# Side-chain replacements in a nanobody against CutA

The starting design was a 124-residue nanobody (VHH) modelled against the divalent-cation tolerance protein CutA.

Target sequence: MAYITIYSTYPNIKDAKKIATILLDKHLIACANFFPIESMYHRKGKTETAKEIVALYKTQKKHRKTIQKEIIQYHSYEIPCIIKLDMEANPSYQERITKETI

Starting nanobody: QVQLQESGGGLVQAGDSLRLSCAASGRTFSRLVMGWFRQAPGKEREFVAGINWNGVITHYADFVKGRFTISRDNVKNTVYLQMNSLKPEDTAVYYCAAGDVRSIYDIATEVDYWGQGTQVTVSS

Predicted starting complex, target first:
Amino acid sequence: MAYITIYSTYPNIKDAKKIATILLDKHLIACANFFPIESMYHRKGKTETAKEIVALYKTQKKHRKTIQKEIIQYHSYEIPCIIKLDMEANPSYQERITKETI
Amino acid sequence: QVQLQESGGGLVQAGDSLRLSCAASGRTFSRLVMGWFRQAPGKEREFVAGINWNGVITHYADFVKGRFTISRDNVKNTVYLQMNSLKPEDTAVYYCAAGDVRSIYDIATEVDYWGQGTQVTVSS
């Protein structure tokens, strides 16, 4: 059984919580963690900065594609980042992830 | 380049409904966030509503929430504003707007393309 964290970014906490709620209600993730970041990137030929919210979703690898589809459908960005990170957690926490995301 | 042309404005009575249309020409309509703004006489242009590139996500100014609905048709390259329960204070020139923006919320302050405007007049 493989476990992953999905890293995704949002323009604000309200958007991040909206998508996390959809994913939790569908039992696709066990939890979401949020933290603020400052981002730098190129756009329209310039370096831009923006304040964003990272969401970390703890889930099973088997749900990755379904989660990606849900995020893309509801995301306010044209091209959202949705990054899979392979992970290993303490066994009791992994058991919780499995129970919450059947 | 994107060109925007509004239609559907006119004179109506308070309580009436009106549907505005905005036809877009140019290649990249489906990659743009679309929006509506309005400008009443002697006031600054203000954001009314925005819609993301695929039409799933909308954002409304507080004063029009519940009465107006924005939608888009990416096959016809058209964005709409359905205005219900119109009030005299809704009297304004309504402008279609488009932006190559990262987030739907940015259309309120970062507009790349404007339409010519269509007059909506709501009488008592």

Numbering runs sequentially along each chain and follows no antibody scheme. All structures and binding effects here are computed estimates that experiments would have to confirm.

The nanobody sat against the target loop running from His75 to Ile79, with CDR3 supplying most of the interface. In CDR3, Arg102 hydrogen-bonded to target Tyr41, lay against target Tyr41 and Tyr77, and formed a salt bridge with target Glu52. Ser103 also rested on target Tyr77, Ile104 paired backbones with target Ser76, and Tyr105 met target Pro11 and Asp15. The binder's acidic Asp100, Glu110 and Asp112 faced a basic patch, target Arg43 and Lys44.

From CDR1, Arg31 formed a salt bridge with target Glu78. In CDR2, Trp53 leaned on the same glutamate, and Ile57 touched target Tyr74 and His75.

Each candidate was made from, and compared with, the best design so far, called the template.

## 1. R102Y and S103N

With R102Y and S103N in CDR3, predicted binding was far weaker. The candidate could not be placed reliably, so its contacts were unknown. Tyrosine lacks the charge that paired Arg102 with target Glu52, a plausible cost, although the larger asparagine beside target Tyr77 may also have mattered.

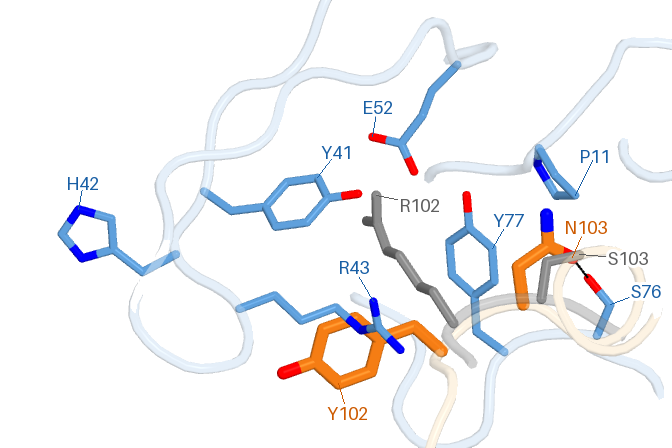
R102Y and S103N near target Tyr41, Glu52 and Tyr77, with old side chains gray, new ones orange and target residues blue. In every panel, a dashed line is a polar contact in that particular model; a bond that most other predictions lack is treated as absent in the text.

## 2. I104A and E110F

The CDR3 replacements I104A and E110F made a much poorer predicted binder, with no dependable pose. Phenylalanine could not reproduce the salt bridges from Glu110 to target Arg43 and Lys44. Alanine could in principle keep the backbone bond to target Ser76, but its separate effect was untested.

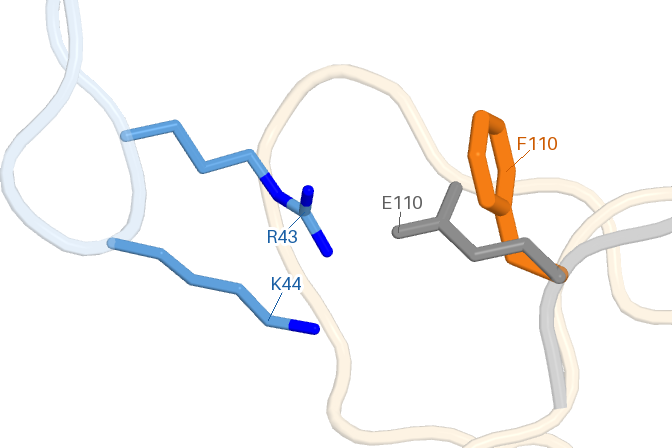
E110F laid onto the template's pose beside target Arg43 and Lys44.

## 3. W53R

Predicted affinity rose sharply with W53R in CDR2. Tryptophan had only rested against target Glu78, whereas arginine added a salt bridge and a backbone hydrogen bond to it and reached target Ile79. Matching the glutamate's charge probably drove the gain, even though binder Arg31 lost its own bridge there. Binder Val33 also came against target Glu78, and Ile104 and Tyr105 settled on target Ser76. This candidate became the template.

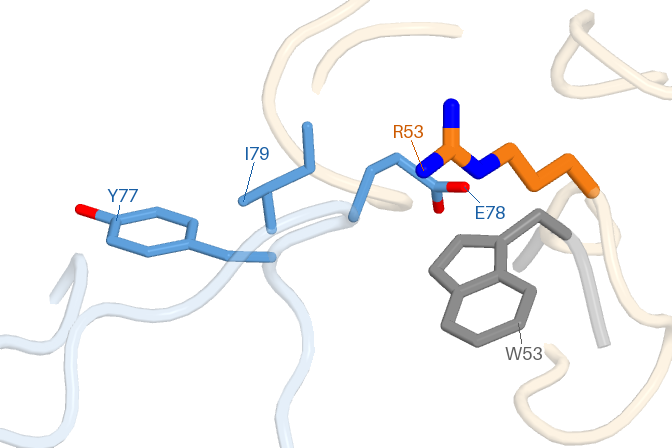
W53R beside target Tyr77, Glu78 and Ile79.

## 4. R102P and E110V

Combining R102P and E110V greatly reduced predicted binding, and no credible complex emerged. Both replacements removed charges that had been paired, Arg102 with target Glu52 and Glu110 with the target's basic patch. Proline also lacks an amide hydrogen and restricts the chain, which may have disturbed the backbone pairing of position 102 with target Glu78.

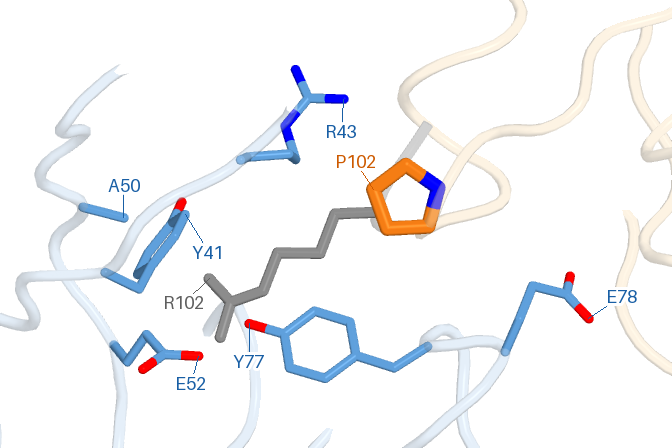
R102P among target Tyr41, Glu52, Tyr77 and Glu78.

## 5. D100I and I104V

D100I and I104V in CDR3 left predicted binding essentially unchanged. Ile100 kept the backbone hydrogen bonds to target Arg43 and Lys44, and Val104 kept the one to target Ser76, though both lost some packing. These positions seemed to work mainly through the backbone, which would explain their tolerance. Neither replacement was carried forward from this candidate.

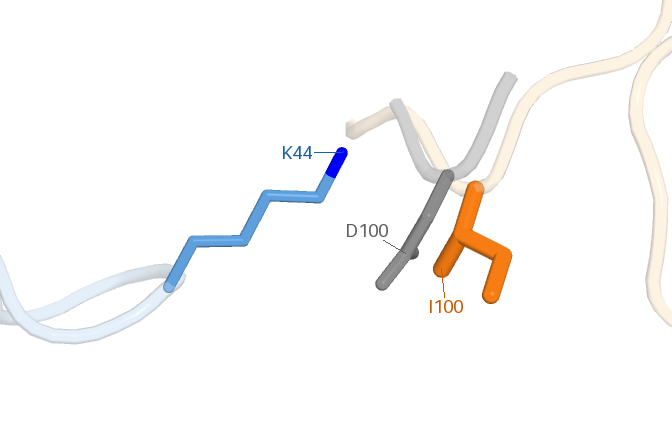
D100I beside target Lys44.

## 6. N52K and I57V

N52K and I57V, both in CDR2, gave a better predicted binder. Asn52 had only grazed target Glu78. The longer lysine lay along target Ser76 and Glu78 and hydrogen-bonded to the backbone of target His75 and Tyr77, whose carbonyls suit an ammonium group. Val57 preserved the contact with target Tyr74.

Nearby, binder Asn54 gained a bond to the backbone of target Gln73 and Val56 met target Tyr74, while Arg53 lost its backbone bond to target Glu78. Lysine looked the likelier contributor but was not tested alone. Both replacements entered the template.

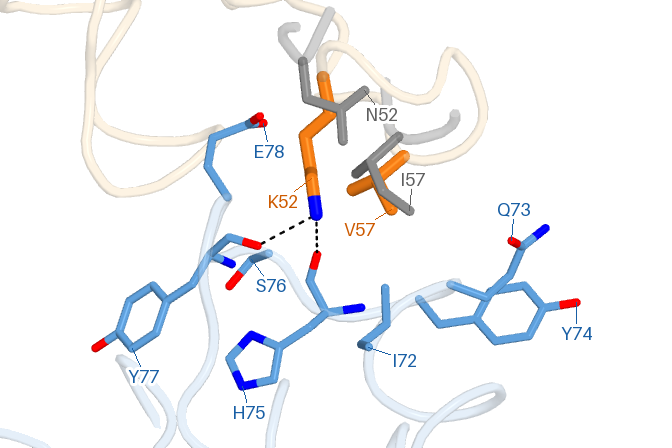
N52K and I57V along the target stretch from Ile72 to Glu78.

## 7. S103D and D112Y

Predicted affinity fell steeply with S103D and D112Y in CDR3. Asp103 stayed against target Tyr77 and added a hydrogen bond to target Ser76. However, Tyr112 offered target Lys44 only a hydrogen bond in place of a salt bridge, and binder Asp100 lost its backbone bonds to target Arg43 and Lys44. A looser hold on the basic patch may have outweighed the new bond.

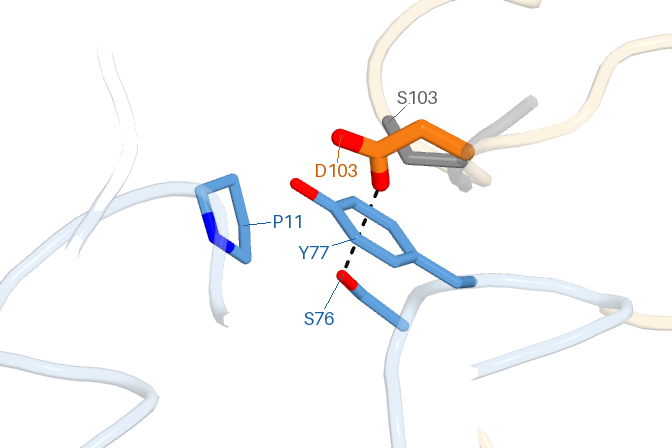
S103D near target Pro11, Ser76 and Tyr77.

## 8. D100Y and Y105N

The candidate carrying D100Y and Y105N was less likely to bind, by the model. Tyr100 retained the backbone bonds to target Arg43 and Lys44. Tyr105 had covered target Pro11, Asp15 and Ser76 and hydrogen-bonded to the aspartate, whereas the shorter asparagine merely brushed target Asn12 and Asp15. Losing the ring's reach was the more apparent cost, though the replacements were not separated.

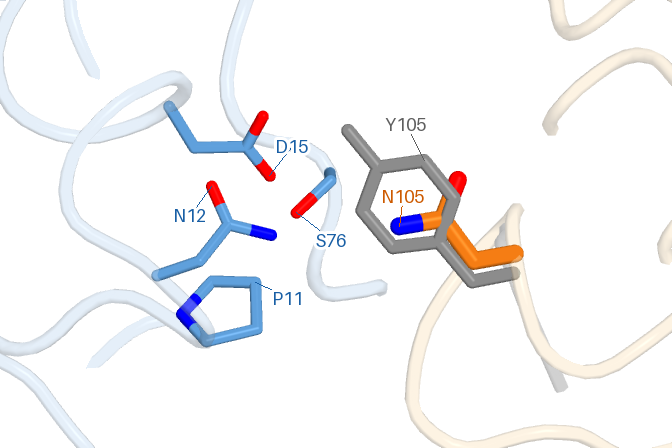
Y105N near target Pro11, Asn12, Asp15 and Ser76.

## 9. S103G

S103G alone made predicted binding much weaker, and the model found no convincing placement. Glycine removed the small side chain that had rested on target Tyr77. It also allows more backbone freedom, which could have unsettled the neighbouring CDR3 residues that paired with the target loop.

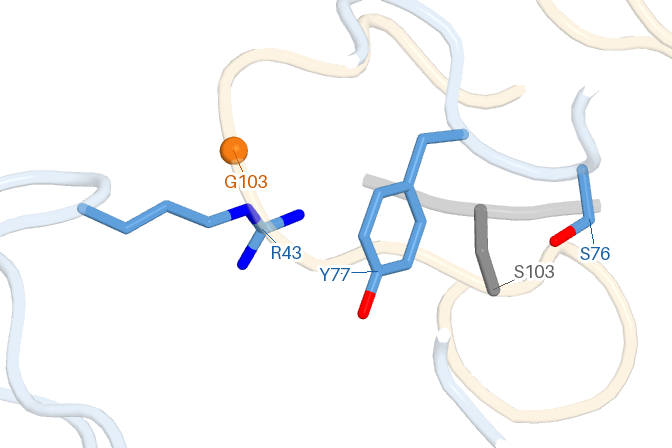
S103G superimposed on the template's pose near target Arg43, Ser76 and Tyr77.

## 10. R102H and S103A

A large drop in predicted affinity followed R102H and S103A, leaving the pose uncertain. Histidine is shorter than arginine and mostly neutral, so it was unlikely to keep the salt bridge to target Glu52. Alanine removed the serine hydroxyl near target Tyr77, at a cost this pair could not reveal.

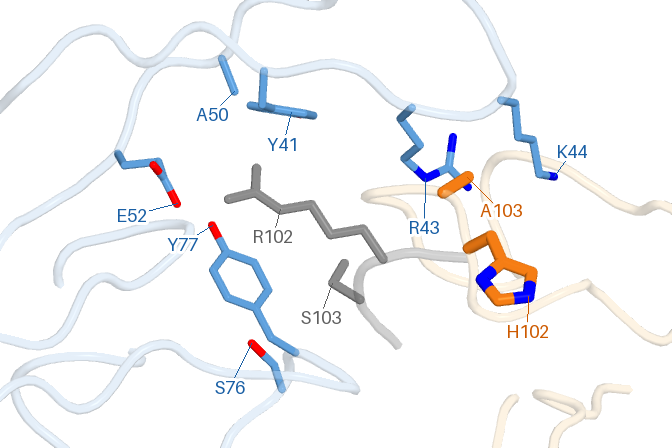
R102H and S103A laid onto the template's pose near target Tyr41, Glu52 and Tyr77.

## 11. V33T and I104V

Predicted binding was stronger with V33T in CDR1 and I104V in CDR3. Threonine is about the size of valine but carries a hydroxyl, and it turned a packing contact with target Glu78 into a hydrogen bond. Binder Arg53 also regained its backbone bond to that residue. Val104 met target Ser76 just as isoleucine had, so the contacts pointed to Thr33 without proving it responsible. Both replacements were carried forward.

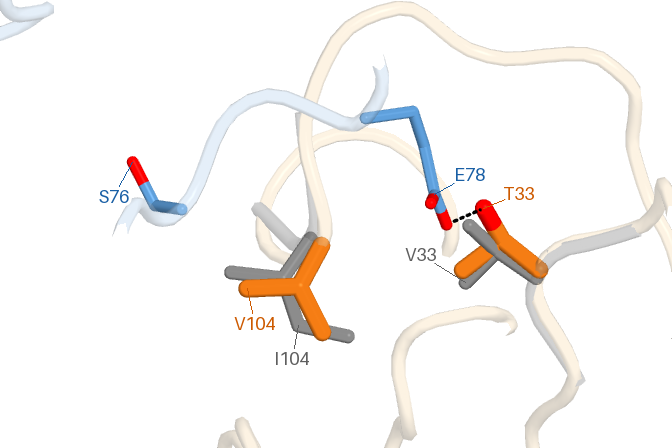
V33T and I104V with target Ser76 and Glu78.

## 12. T33Y

T33Y produced a far poorer predicted binder, for which no reliable pose was found. Threonine had hydrogen-bonded to target Glu78 at short range. Tyrosine holds its hydroxyl at the far end of a large ring, which probably did not fit the same space.

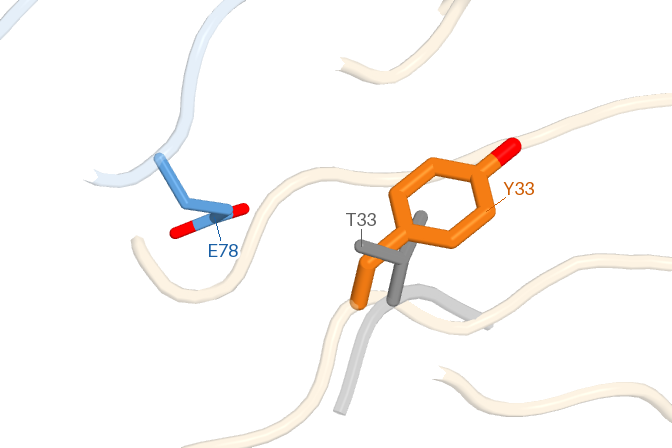
T33Y beside target Glu78.

## 13. K52N and E110W

Together, K52N and E110W reduced predicted binding severely. The restored asparagine scarcely reached target His75 and Glu78, giving up the lysine's hydrogen bonds to the loop backbone. Trp110 made only glancing contact with target Lys44, where glutamate had bridged to both it and target Arg43. A new salt bridge from binder Asp100 to target Arg43 evidently did not compensate.

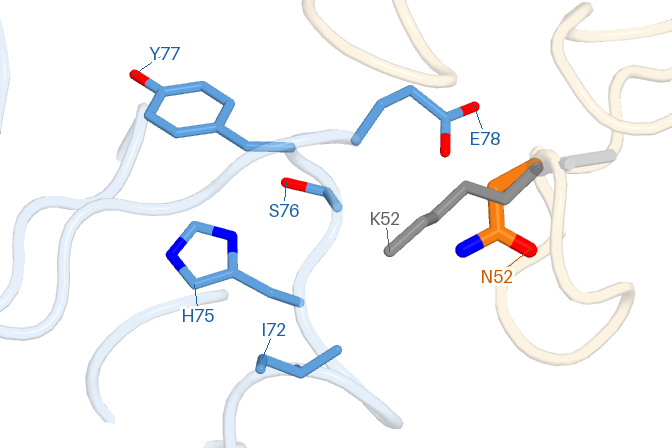
K52N beside target His75, Ser76, Tyr77 and Glu78.

## 14. R53H and R102G

By the model, R53H with R102G made binding far less likely. No trustworthy structure showed the new contacts. The arginines had formed salt bridges with target Glu78 and Glu52, respectively, and neither replacement was suited to that role. Glycine also left no side chain to lie against target Tyr41 and Tyr77.

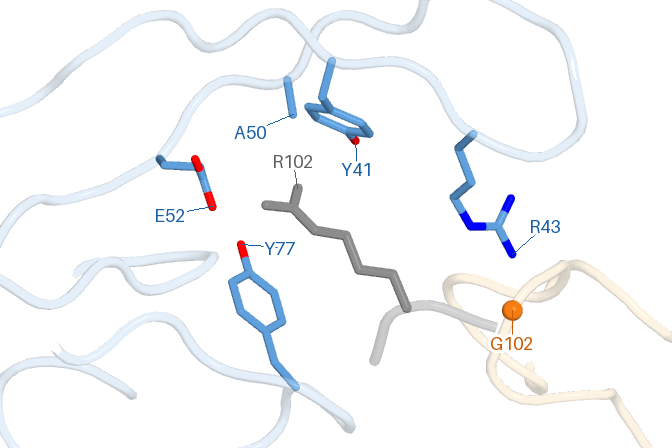
R102G overlaid on the template's pose among target Tyr41, Glu52 and Tyr77.

## 15. S103R and Y105G

With S103R and Y105G, predicted affinity fell a long way and the complex was poorly defined. Arginine put a long, charged side chain where serine had fitted against target Tyr77, while glycine deleted the ring covering target Pro11, Asp15 and Ser76. Crowding, lost packing or both could have been responsible.

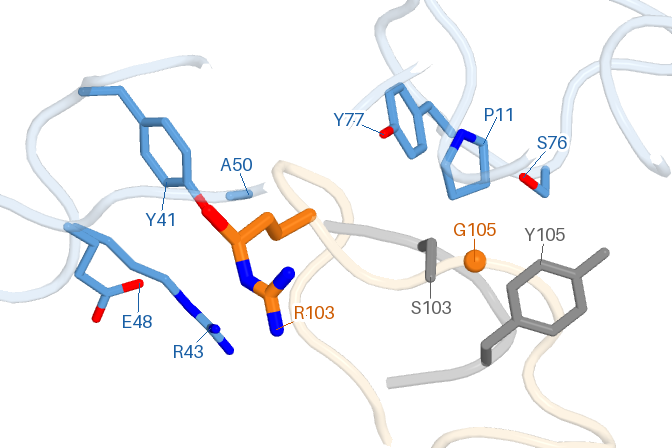
S103R and Y105G near target Pro11, Tyr41, Arg43, Ser76 and Tyr77.

## 16. T33R

Predicted binding was much weaker after T33R, and the nanobody had no settled position. A positive charge near target Glu78 might have seemed attractive, given the result at binder position 53. As with tyrosine, however, the side chain was probably too large for a site that had accepted valine and threonine.

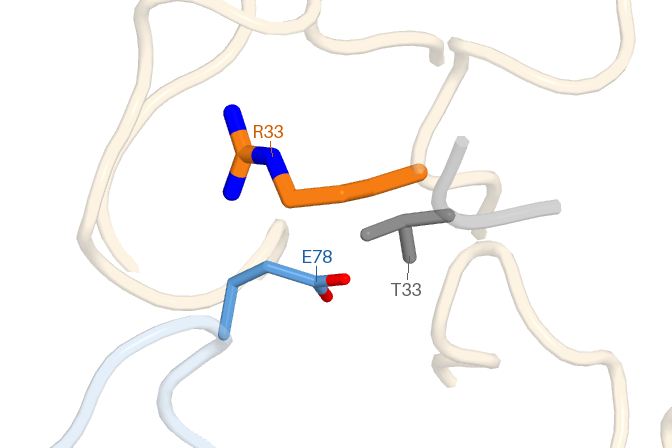
T33R beside target Glu78.

## 17. R102H

R102H by itself greatly reduced predicted binding. Although no firm pose resulted, this candidate showed that replacing Arg102 was damaging even with Ser103 intact. Histidine presumably could not combine arginine's reach along target Tyr41 and Tyr77 with a charge for target Glu52.

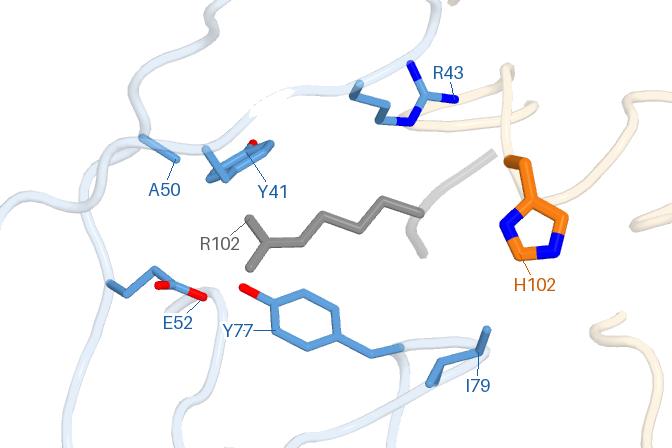
R102H placed on the template's pose among target Tyr41, Glu52 and Tyr77.

## 18. T33I and V104T

The pair T33I and V104T gave a much poorer predicted binder that could not be positioned with confidence. Isoleucine added bulk and removed the hydroxyl that had bonded to target Glu78. Threonine made position 104 more polar where valine had touched target Ser76. How the loss divided between them was unknown.

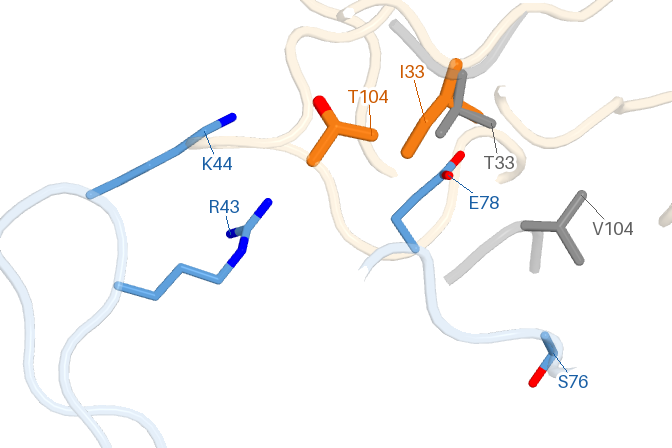
T33I and V104T laid onto the template's pose with target Arg43, Lys44, Ser76 and Glu78.

## 19. V56T

Predicted affinity stayed about level with V56T in CDR2. Valine had rested on target Gln73 and Tyr74. Threonine gave up the tyrosine contact and hydrogen-bonded to the glutamine's backbone, while binder Asn54 lost its bond there and Ser103 gained one to the backbone of target Ser76. These exchanges appeared to cancel, and the template was kept.

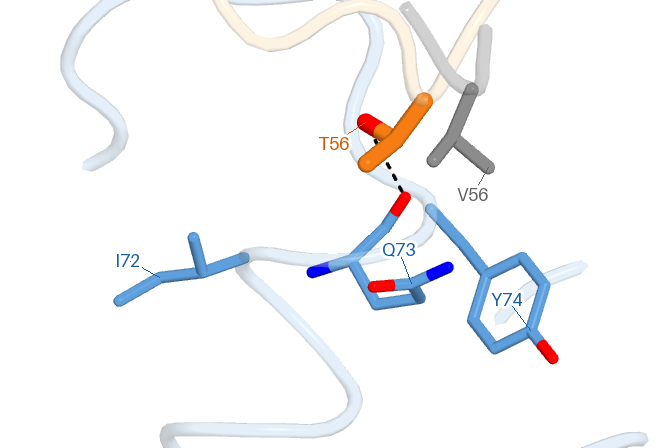
V56T beside target Ile72, Gln73 and Tyr74.

## The resulting design

The best design was candidate 11, carrying V33T, N52K, W53R, I57V and I104V. Its predicted binding was far stronger than that of the starting nanobody, and its interface was modelled with confidence.

Final nanobody: QVQLQESGGGLVQAGDSLRLSCAASGRTFSRLTMGWFRQAPGKEREFVAGIKRNGVVTHYADFVKGRFTISRDNVKNTVYLQMNSLKPEDTAVYYCAAGDVRSVYDIATEVDYWGQGTQVTVSS

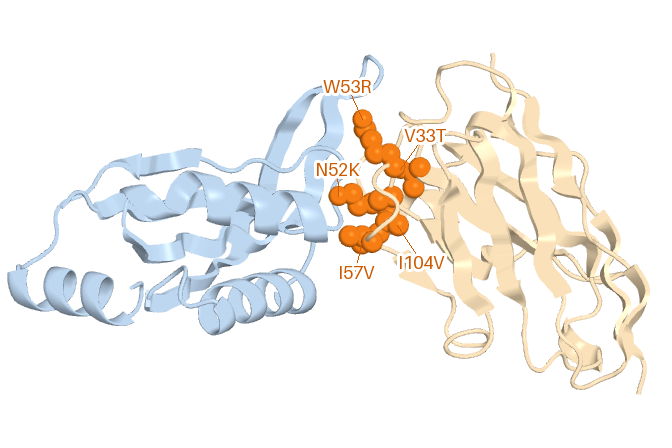
The whole final complex, with CutA pale blue, the nanobody pale orange and side chains that differ from the start as orange spheres.

## What the predictions favored

The predictions favored a binder that surrounded target Glu78 and the adjoining loop backbone with positive charge and hydrogen-bond donors. That meant arginine at position 53, the only gain traced to a single replacement, along with lysine at 52 and a small residue, preferably threonine, at 33.

In CDR3, they favored Arg102 for target Tyr41, Glu52 and Tyr77, serine at 103, a tyrosine at 105 to reach target Pro11 and Asp15, and acidic residues at 110 and 112 facing the target's basic patch. The evidence for 105, 110 and 112 came only from paired replacements. There was more latitude at binder positions 100 and 104, which bonded through the backbone, and for conservative changes at 56 and 57.

The changes to avoid, by the model, were replacing Arg102, putting glycine at 103 and adding bulk at 33, and probably also shrinking Tyr105 or neutralizing the acids opposite target Arg43 and Lys44.